The target is an SCP-2 sterol transfer family protein from Methanolobus, and the sequence used here may be one domain of it.

Target sequence: MLSAPALAVNGNTTNETNETNNNLYEELNQSVVRYNDGISDVPQLVITVAGNEVILIDIDMEDGSNLMIEAVTNNGMITSFDEVSSAGEVEPTMVIETDEETARTIIDSDTPLRTSMNAIDQGDADVDVSGFIKNAALRALRVLY

The starting design is a minibinder of 63 residues.

Starting design: DEDDYEMLLRFSEAFKSAAREGKKFDPEIREDFKTAARILMKDADPEQKAELEEFIEWLESSQ

Backbone model:
């Protein structure tokens, strides 16, 4: 199944030549649509870990900039997926940090949940949640998938 | 925004679903969730305590 991120706003309208700049937000948003359309196939453990959160996603882009996104989930569905200008605009319950290469690998994977868990294990992505139960559940996800 | 108790019960059902699919649980995962259940039992009413005890026993018997 697809791992999550969340909803589209119009990306850069001038992306005629290069696949990297501003295109990642649009690709992530398309993944959000596919994730929501396939919610019945998402493992219940994923929904329990991440399905009711305000998520700050912070992606280090190859050009040195950061793509920062606020994603909101409700009972597993991604109901909001908005680019933000700074981390201070979000009061997150979960923080995901990764880089552009890792994000693109996950989007392009046939098994995005397993690819996401591998990225966390290898240190290519970091997920920060508060609370003993959620941290234990995240460790369970990393082992089971 | 969800009650921690209800969240843990949802994890209990998710774990049982995963076990029916053949997934196996490391001792560390079993201990983590037993610890979570014990913490929640401090403030649990008797019905909640009984469900938490059942989950702990399930974790102890699982492989």
């Amino acid at each position: 199944m697809l791992s999550a991120p969340a909803l589209a706003v119009n990306g850069n309208t001038t992306n005629e030549t290069n696949e990297t700049n501003n295109n990642l937000y649009e690709e992530l948003n398309q993944s959000v649509v596919r994730y929501n359309d396939g919610i019945s196939d998402v493992p219940q453990l994923v929904i329990t870990v991440a399905g009711n959160e305000v998520i700050l996603i912070d992606i280090d882009m190859e050009d040195g900039s950061n793509l920062m996104i606020e994603a909101v989930t409700n009972n597993g569905m991604i109901t909001s997926f908005d680019e933000v200008s700074s981390a201070g605009e979000v009061e997150p319950t979960m923080v995901i940090e990764t880089d552009e290469e890792t994000a693109r690998t996950i989007i392009d994977s046939d098994t995005p949940l397993r690819t996401s868990m591998n990225a966390i294990d290898q240190g290519d992505a970091d997920v920060d949640v508060s609370g003993f139960i959620k941290n234990a559940a995240l460790r369970a996800l990393r082992v089971l998938y | 925004d969800e009650d921690d108790y209800e969240m843990l019960l949802r994890f209990s059902e998710a774990f049982k679903s995963a076990a029916r699919e053949g997934k196996k649980f490391d001792p560390e995962i079993r201990e983590d969730f037993k610890t979570a259940a014990r913490i929640l039992m401090k403030d649990a009413d008797p019905e909640q305590k009984a469900e938490l005890e059942e989950f702990i026993e399930w974790l102890e018997s699982s492989q």

Structures and outcomes alike are computed: nothing is measured in a laboratory, and each effect is called from how a structure prediction model scores the interface.

In the modelled complex, the binder folds into three helices and faces a largely nonpolar surface made by two target helices. One supplies Gln44, Leu45, Thr48 and Val49; the other runs from Phe132 to Leu144. Binder helix 1 lays Asp4, Met7, Leu8, Phe11, Ala14 and Phe15 against both. The loop that follows places Phe25 on the target's Leu144. Helix 2 adds Ile29, Asp32, Phe33, Thr35 and Ala36, with Asp32 forming a salt bridge to the target's Arg139. Helix 3 makes no steady contact with the target.

The first round makes three substitutions, M7E + K23V + A36V. The variant is less likely to bind, by the model, and the parent is kept. In the parent, Met7 on helix 1 covers the target's Ile133 and Lys134, Ala36 on helix 2 sits against Phe132 and Ile133, and Lys23 in the loop only grazes Leu144 and Tyr145. The variant's placement is too uncertain for new contacts to be read. Glutamate puts a charge where Met7 met the nonpolar Ile133, a likely handicap, but the three changes cannot be separated.

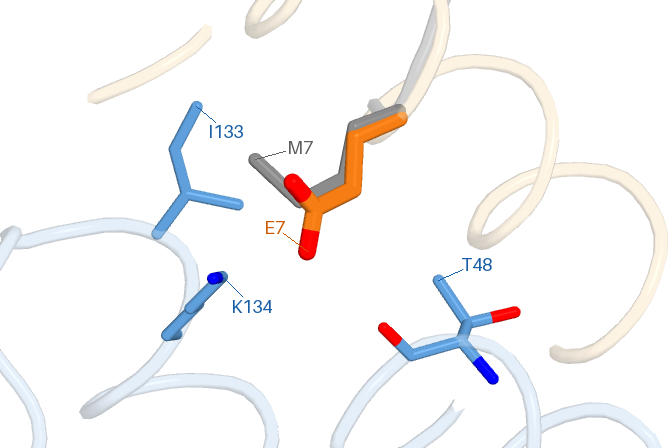
M7E, with the old side chain in gray, the new one in orange and the target's Thr48, Ile133 and Lys134 in blue, the variant laid onto the earlier design's pose. Throughout, dashed lines are the polar contacts of just the one model drawn; the text goes by what most predictions agree on, which may be fewer bonds.

Round two tests D32F alone. Predicted affinity decreases, so Asp32 stays. This helix 2 residue touches the target's Ala136 and pairs its negative charge with Arg139. Phenylalanine cannot form that salt bridge, which probably contributes to the loss. The model offers no reliable position for the new ring.

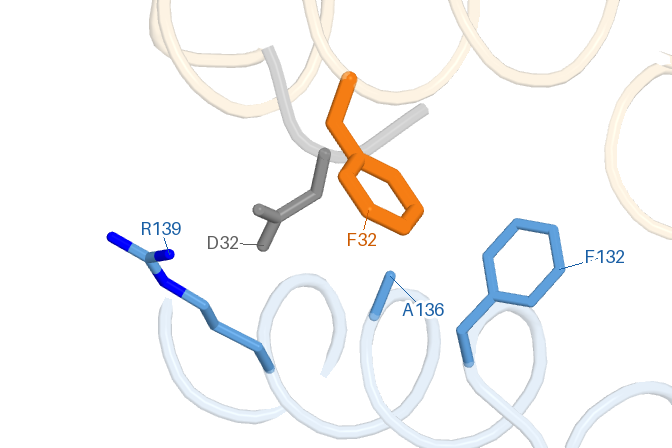
D32F beside the target's Phe132, Ala136 and Arg139.

In round three the substitution is F25E, in the loop between helices 1 and 2. It comes out behind in the prediction and is not carried forward. Phe25 rests on the target's Leu144, one nonpolar side chain against another. Glutamate brings a charge to that greasy spot, which plausibly explains the result, although the variant's interface is not modelled with confidence.

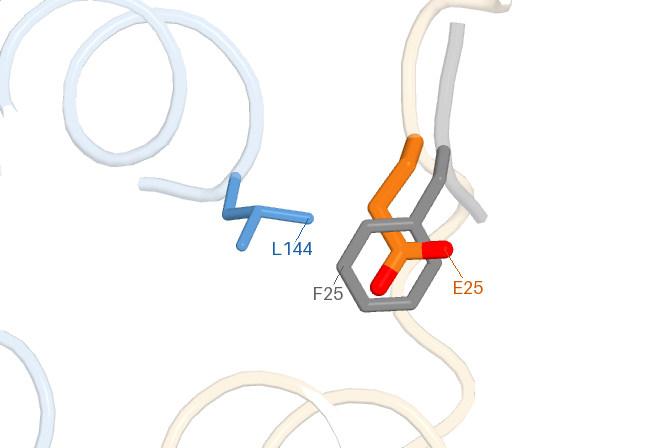
F25E beside the target's Leu144.

Round four makes I29V, near the start of helix 2. Computed binding is essentially unchanged, and the parent stands. Ile29 lies against the target's Ala140 and Val143, and valine keeps both contacts. The two side chains are both nonpolar and differ little in size, which fits the flat outcome.

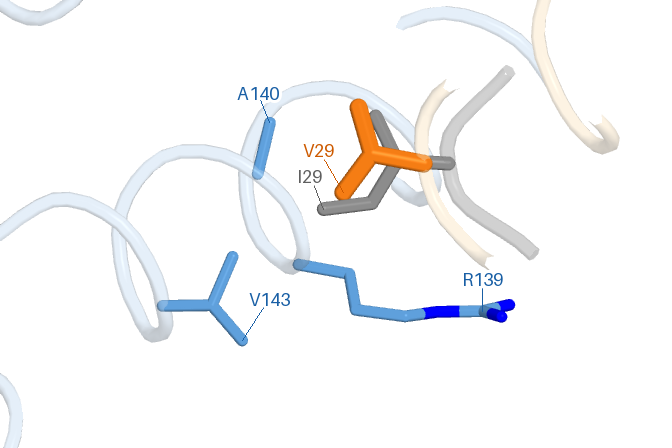
I29V beside the target's Arg139, Ala140 and Val143.

Round five turns to the middle of helix 1 with F11Q. The calculation disfavors it, and Phe11 is retained. In the parent this ring reaches the target's Leu45, Thr48, Val49, Ile133 and Ala137, more residues than any other binder side chain touches. Glutamine is polar and presumably a poorer partner for so nonpolar a setting. No dependable pose shows where it would go.

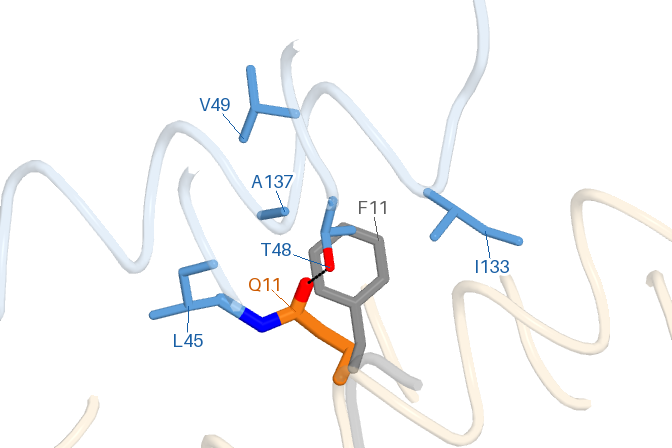
F11Q beside the target's Leu45, Thr48, Val49, Ile133 and Ala137.

Round six combines L9K + I29L + S62Q. The prediction barely distinguishes the variant from the parent, which is kept. Leu9 on helix 1 and Ser62 on helix 3 have no steady target contact before or after. Leu29 still touches the target's Ala140 but exchanges Val143 for Leu144, so one nonpolar contact replaces another. Elsewhere Phe11 gains Ala140 while losing Val49 and Ile133, and Asp32 loses Ala136. Small effects could cancel within such a set.

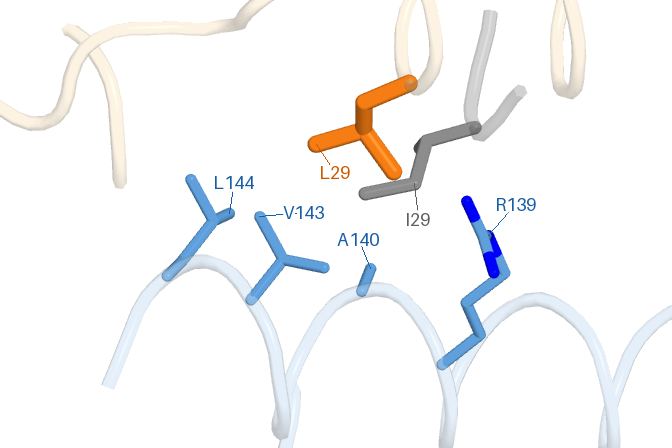
I29L beside the target's Arg139, Ala140, Val143 and Leu144.

Round seven makes M7I, a single substitution on helix 1. Computed binding goes up by a large margin, and M7I is carried forward in the new parent. Met7 touched the target's Ile133 and Lys134; Ile7 keeps Lys134 and meets Thr48 instead of Ile133. The whole pose shifts as well. Arg10 now reaches Thr48, and Phe11 gains Ala140 and Leu141 while giving up Thr48 and Ile133; Ala14 loses Gln44. Both side chains at position 7 are nonpolar, and the exchanged contacts do not by themselves explain so large a gain.

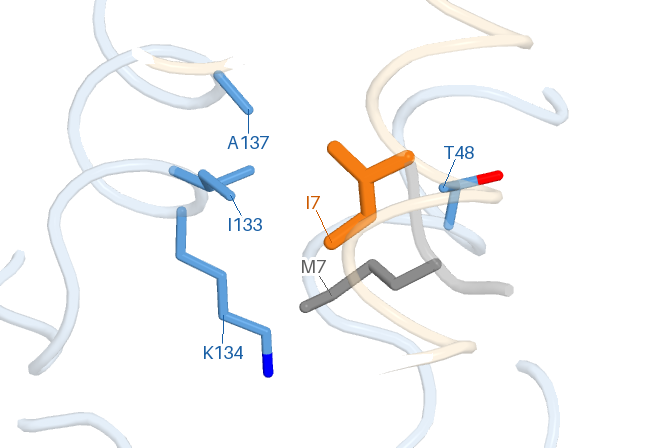
M7I beside the target's Thr48, Ile133, Lys134 and Ala137.

Round eight applies D4N + R10F + D32L to this parent. The variant is far less likely to bind, by the model, and none of the three is kept. Asp4 and Arg10, both on helix 1, touch the target's Ile133 and its Gln44 and Thr48, respectively. Asp32 meets Phe132 and Ala136 and holds the salt bridge to Arg139. Leucine has no charge to maintain that bridge, a probable part of the loss, but the round cannot divide the blame, and the new interface is not confidently placed.

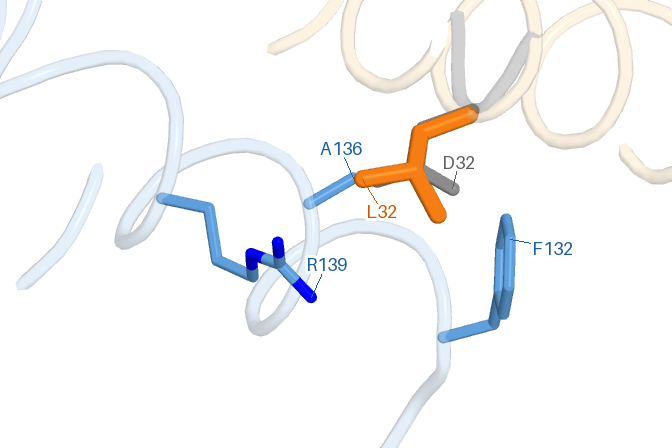
D32L beside the target's Phe132, Ala136 and Arg139.

Round nine brings together I7V + D32Y + A36F. Predicted affinity decreases sharply, and the parent remains. Ile7 touches the target's Thr48 and Lys134, Asp32 has the contacts just described, and Ala36 sits against Phe132 and Ile133. Tyrosine removes the negative charge facing Arg139, while phenylalanine is much bulkier than the alanine it replaces. Either change may hurt, and the valine cannot be judged separately. The model does not settle on a pose.

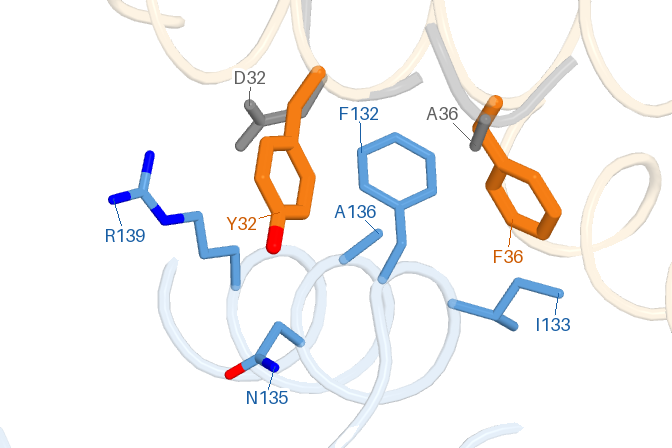
D32Y and A36F beside the target's Phe132, Ile133, Asn135, Ala136 and Arg139.

Round ten changes three helix 1 residues, R10S + F11L + F15W. It falls far behind in the prediction, and the parent is retained. Here the new contacts can be read. Ser10 keeps the target's Thr48 but loses Gln44. Phe11 had touched Leu45, Val49, Ala137, Ala140, Leu141 and Leu144; Leu11 holds only Leu45. Trp15 loses both partners of Phe15, Ala140 and Leu144. Ile7 gains Ile133, but Ala14 lets go of Leu45. The shrunken nonpolar contact probably matters, though no one substitution can be held responsible.

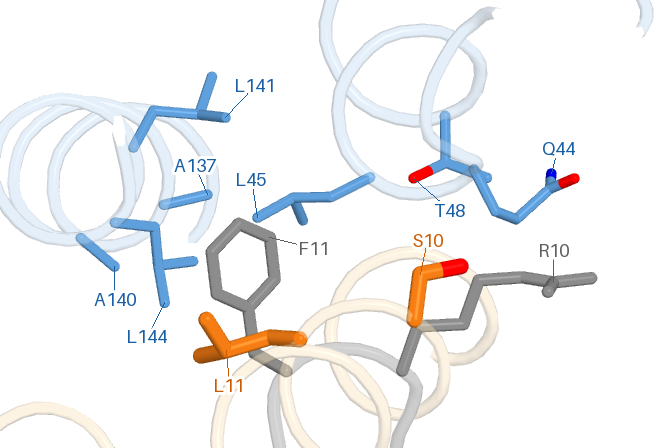
R10S and F11L beside the target's Gln44, Leu45, Thr48, Ala137, Ala140, Leu141 and Leu144.

Round eleven makes E6R + F33Q + E51N, one substitution on each helix. The variant is more likely to bind, by the model, and all three changes enter the new parent. Positions 6 and 51 have no steady target contact before or after. On helix 2, Phe33 touched the target's Ala136 and Ala140; the side chain of Gln33 instead hydrogen-bonds to the backbone of Ala136. Ile39 gains Ile133, while Asp32 loses Phe132. The polar contact may help, but the gain belongs to the set, since no variant tests its members singly.

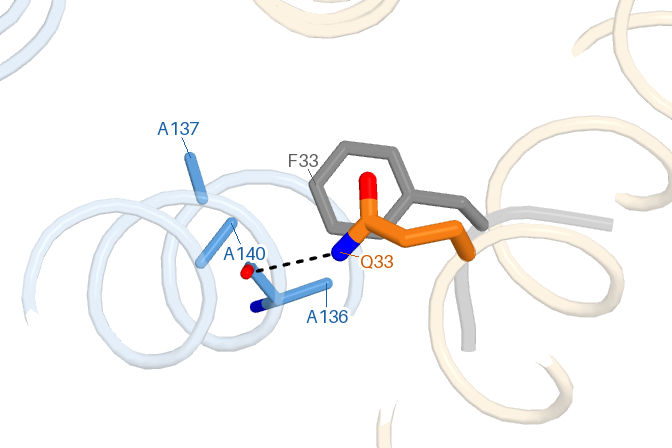
F33Q beside the target's Ala136, Ala137 and Ala140.

Round twelve tests D32W alone on the updated parent. Computed binding goes down by a wide margin, so aspartate stays. Trp32 actually touches more of the target than Asp32 did: Phe132, Asn135, Ala136 and Arg139. The salt bridge to Arg139 is gone, however, and Arg10 loses Thr48. Losing the charge pairing is the likely cost, one that the added contacts do not repay in the prediction.

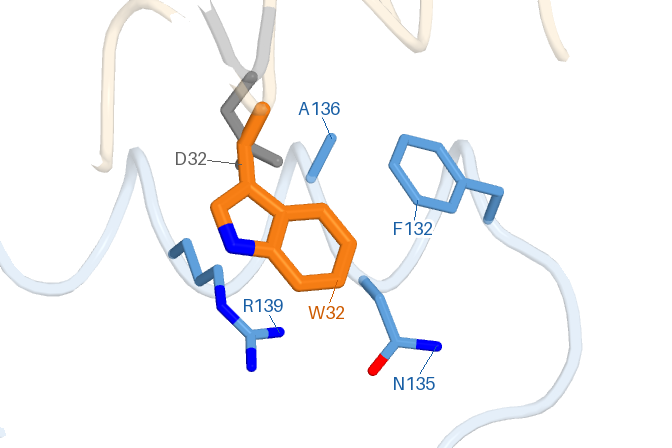
D32W beside the target's Phe132, Asn135, Ala136 and Arg139.

Round thirteen sets D4E + R10A + S62Q against the parent. The calculation disfavors the combination, and nothing is carried forward. Glu4 keeps the contact with the target's Ile133, and position 62 remains away from the interface. Arg10 touched Thr48; Ala10 just reaches Leu45 and Thr48. Alanine is much shorter than arginine, so a weakened contact there is a reasonable suspicion, not an isolated effect.

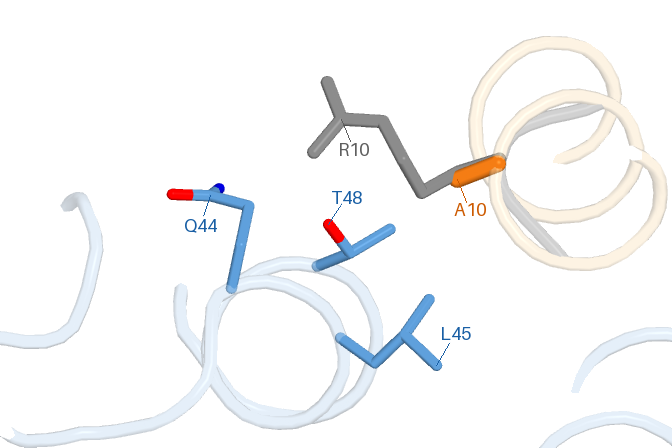
R10A beside the target's Gln44, Leu45 and Thr48.

In round fourteen the substitutions are F11Y + F15W + K23R. Predicted affinity decreases greatly, and the parent is kept. Phe11 and Phe15 share the target's Ala140 and Leu144, with Phe11 also reaching Leu45, Val49, Ala137 and Leu141. In the loop, the Lys23 side chain hydrogen-bonds to the backbone of Val143. Tyrosine adds a polar hydroxyl and tryptophan adds bulk in this nonpolar region, so either may fit poorly. Without a trustworthy pose, the cause stays open.

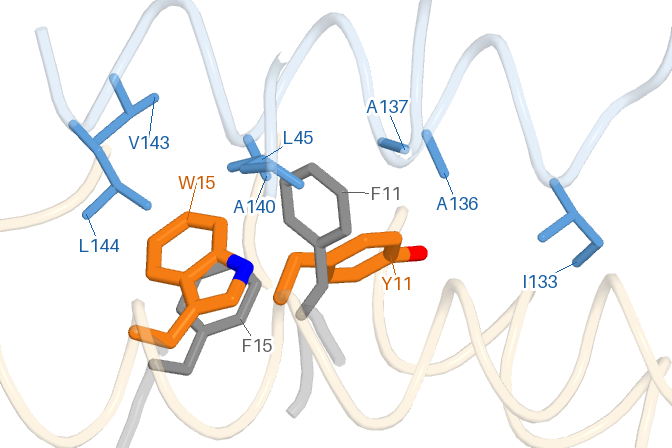
F11Y and F15W beside the target's Leu45, Ile133, Ala136, Ala137, Ala140, Val143 and Leu144.

Round fifteen combines K23Y + F25L + D32Q. It comes out behind in the prediction, leaving the parent in place. Tyr23 exchanges the hydrogen bond for contact with the target's Val143 and Leu144. Leu25 loses Phe25's hold on Leu144. Gln32 touches Phe132 and Arg139 but, being uncharged, cannot keep the salt bridge, and Gln33 loses its hydrogen bond to the backbone of Ala136. The missing charge is one plausible reason among several.

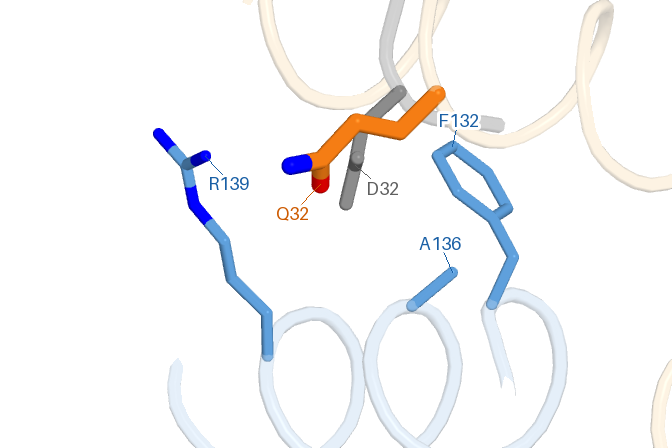
D32Q beside the target's Phe132, Ala136 and Arg139.

Round sixteen makes D4L + F15Y + A36Q. The variant is much less likely to bind, by the model, and the parent continues. Asp4 touches the target's Ile133, Phe15 touches Ala140 and Leu144, and Ala36 touches Phe132. Tyr15 would bring a hydroxyl to a nonpolar site, and Gln36 is larger and more polar than alanine; both could count against the design. The new contacts cannot be read with confidence, nor the effects separated.

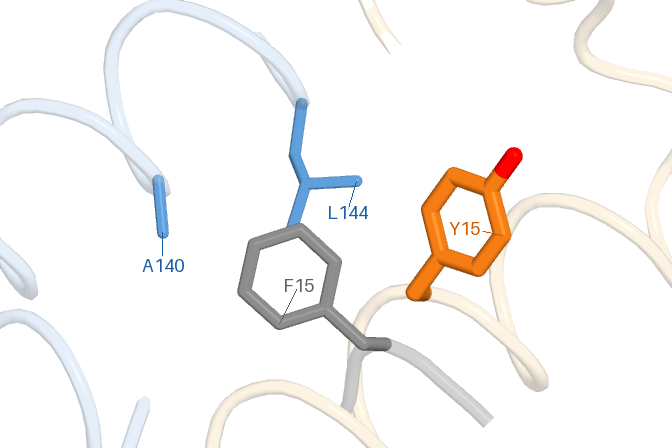
F15Y beside the target's Ala140 and Leu144.

Round seventeen tries F15Y + D32E + L40M. Computed binding drops heavily, and the parent is unchanged. Tyr15 keeps the target's Leu144 but loses Ala140. Glu32 preserves the salt bridge to Arg139 yet loses Ala136, and Met40 retains Leu40's contact with Ile133. The hydrogen bond from Lys23 moves from the backbone of Val143 to that of Leu144. A surviving salt bridge is evidently not enough here, and the contacts do not show which change costs most.

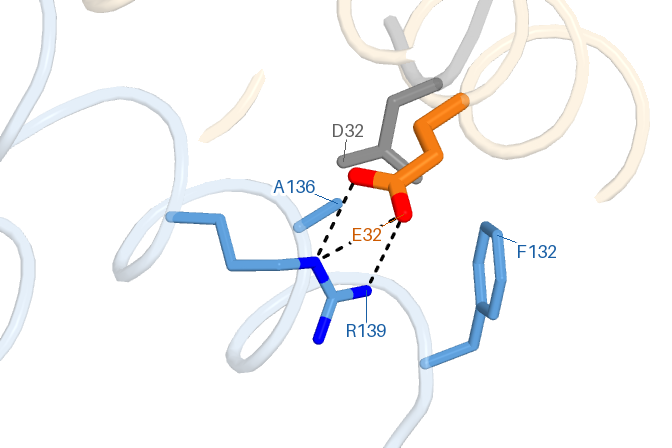
D32E beside the target's Phe132, Ala136 and Arg139.

Round eighteen makes F11A alone. The prediction rates it about level with the parent, which is kept. Ala11 touches only the target's Leu45, losing Val49, Ala137, Ala140, Leu141 and Leu144. Meanwhile Ile7 gains Ile133, and Arg10 gains Gln44 and Leu45. Ala14 loses Leu45, Asp32 loses Ala136, and Ile39 loses Ile133. The new contacts may compensate for the smaller side chain, but the contact pattern alone would not have foretold so even a result.

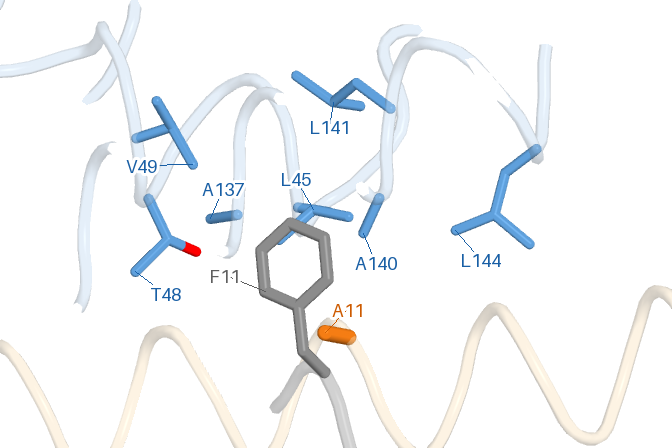
F11A beside the target's Leu45, Thr48, Val49, Ala137, Ala140, Leu141 and Leu144.

The best design overall is therefore the parent established in round eleven, carrying M7I + E6R + F33Q + E51N. It is far more likely to bind than the starting design, by the model.

Final design: DEDDYRILLRFSEAFKSAAREGKKFDPEIREDQKTAARILMKDADPEQKANLEEFIEWLESSQ

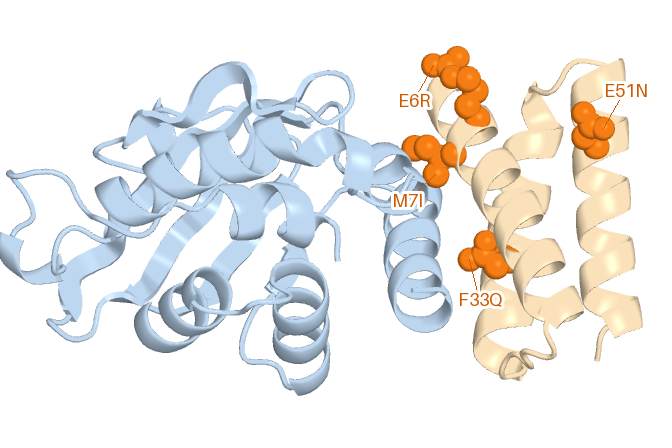
The whole final complex, with the target in pale blue, the binder in pale orange and the side chains that differ from the start as orange spheres.

Taken together, the predictions favor a binder that covers the nonpolar face of the target's two helices and answers the charge of Arg139. On helix 1, isoleucine at position 7 has the clearest support, because M7I was tested alone; the glutamate and valine variants came in mixed sets. Phenylalanine at position 15 looks worth keeping, since every set that replaced it with tryptophan or tyrosine fared far worse, though neither was isolated. Position 11 is subtler. Glutamine alone is disfavored in the starting design, yet alanine alone is tolerated in the later parent, so a large ring there is not strictly required. Arg10 is best left alone for now, as all its replacements sat in losing combinations.

In the loop, a nonpolar side chain at position 25 suits Leu144, and a negative charge there is best avoided. Lys23 offers a hydrogen bond to the target's backbone, but its own value remains untested. On helix 2, a modest nonpolar residue serves at position 29, where valine alone changes little. Aspartate at position 32 is the strongest polar preference: phenylalanine and tryptophan each lose when tested alone, and glutamate's salt bridge does not rescue its set. Small Ala36 is the cautious choice, since larger replacements appeared only in losing sets, and Gln33 is promising but unproven by itself. The broader lesson is to match nonpolar surface with nonpolar side chains, keep the aspartate opposite Arg139, and not assume that more contacts mean stronger predicted binding.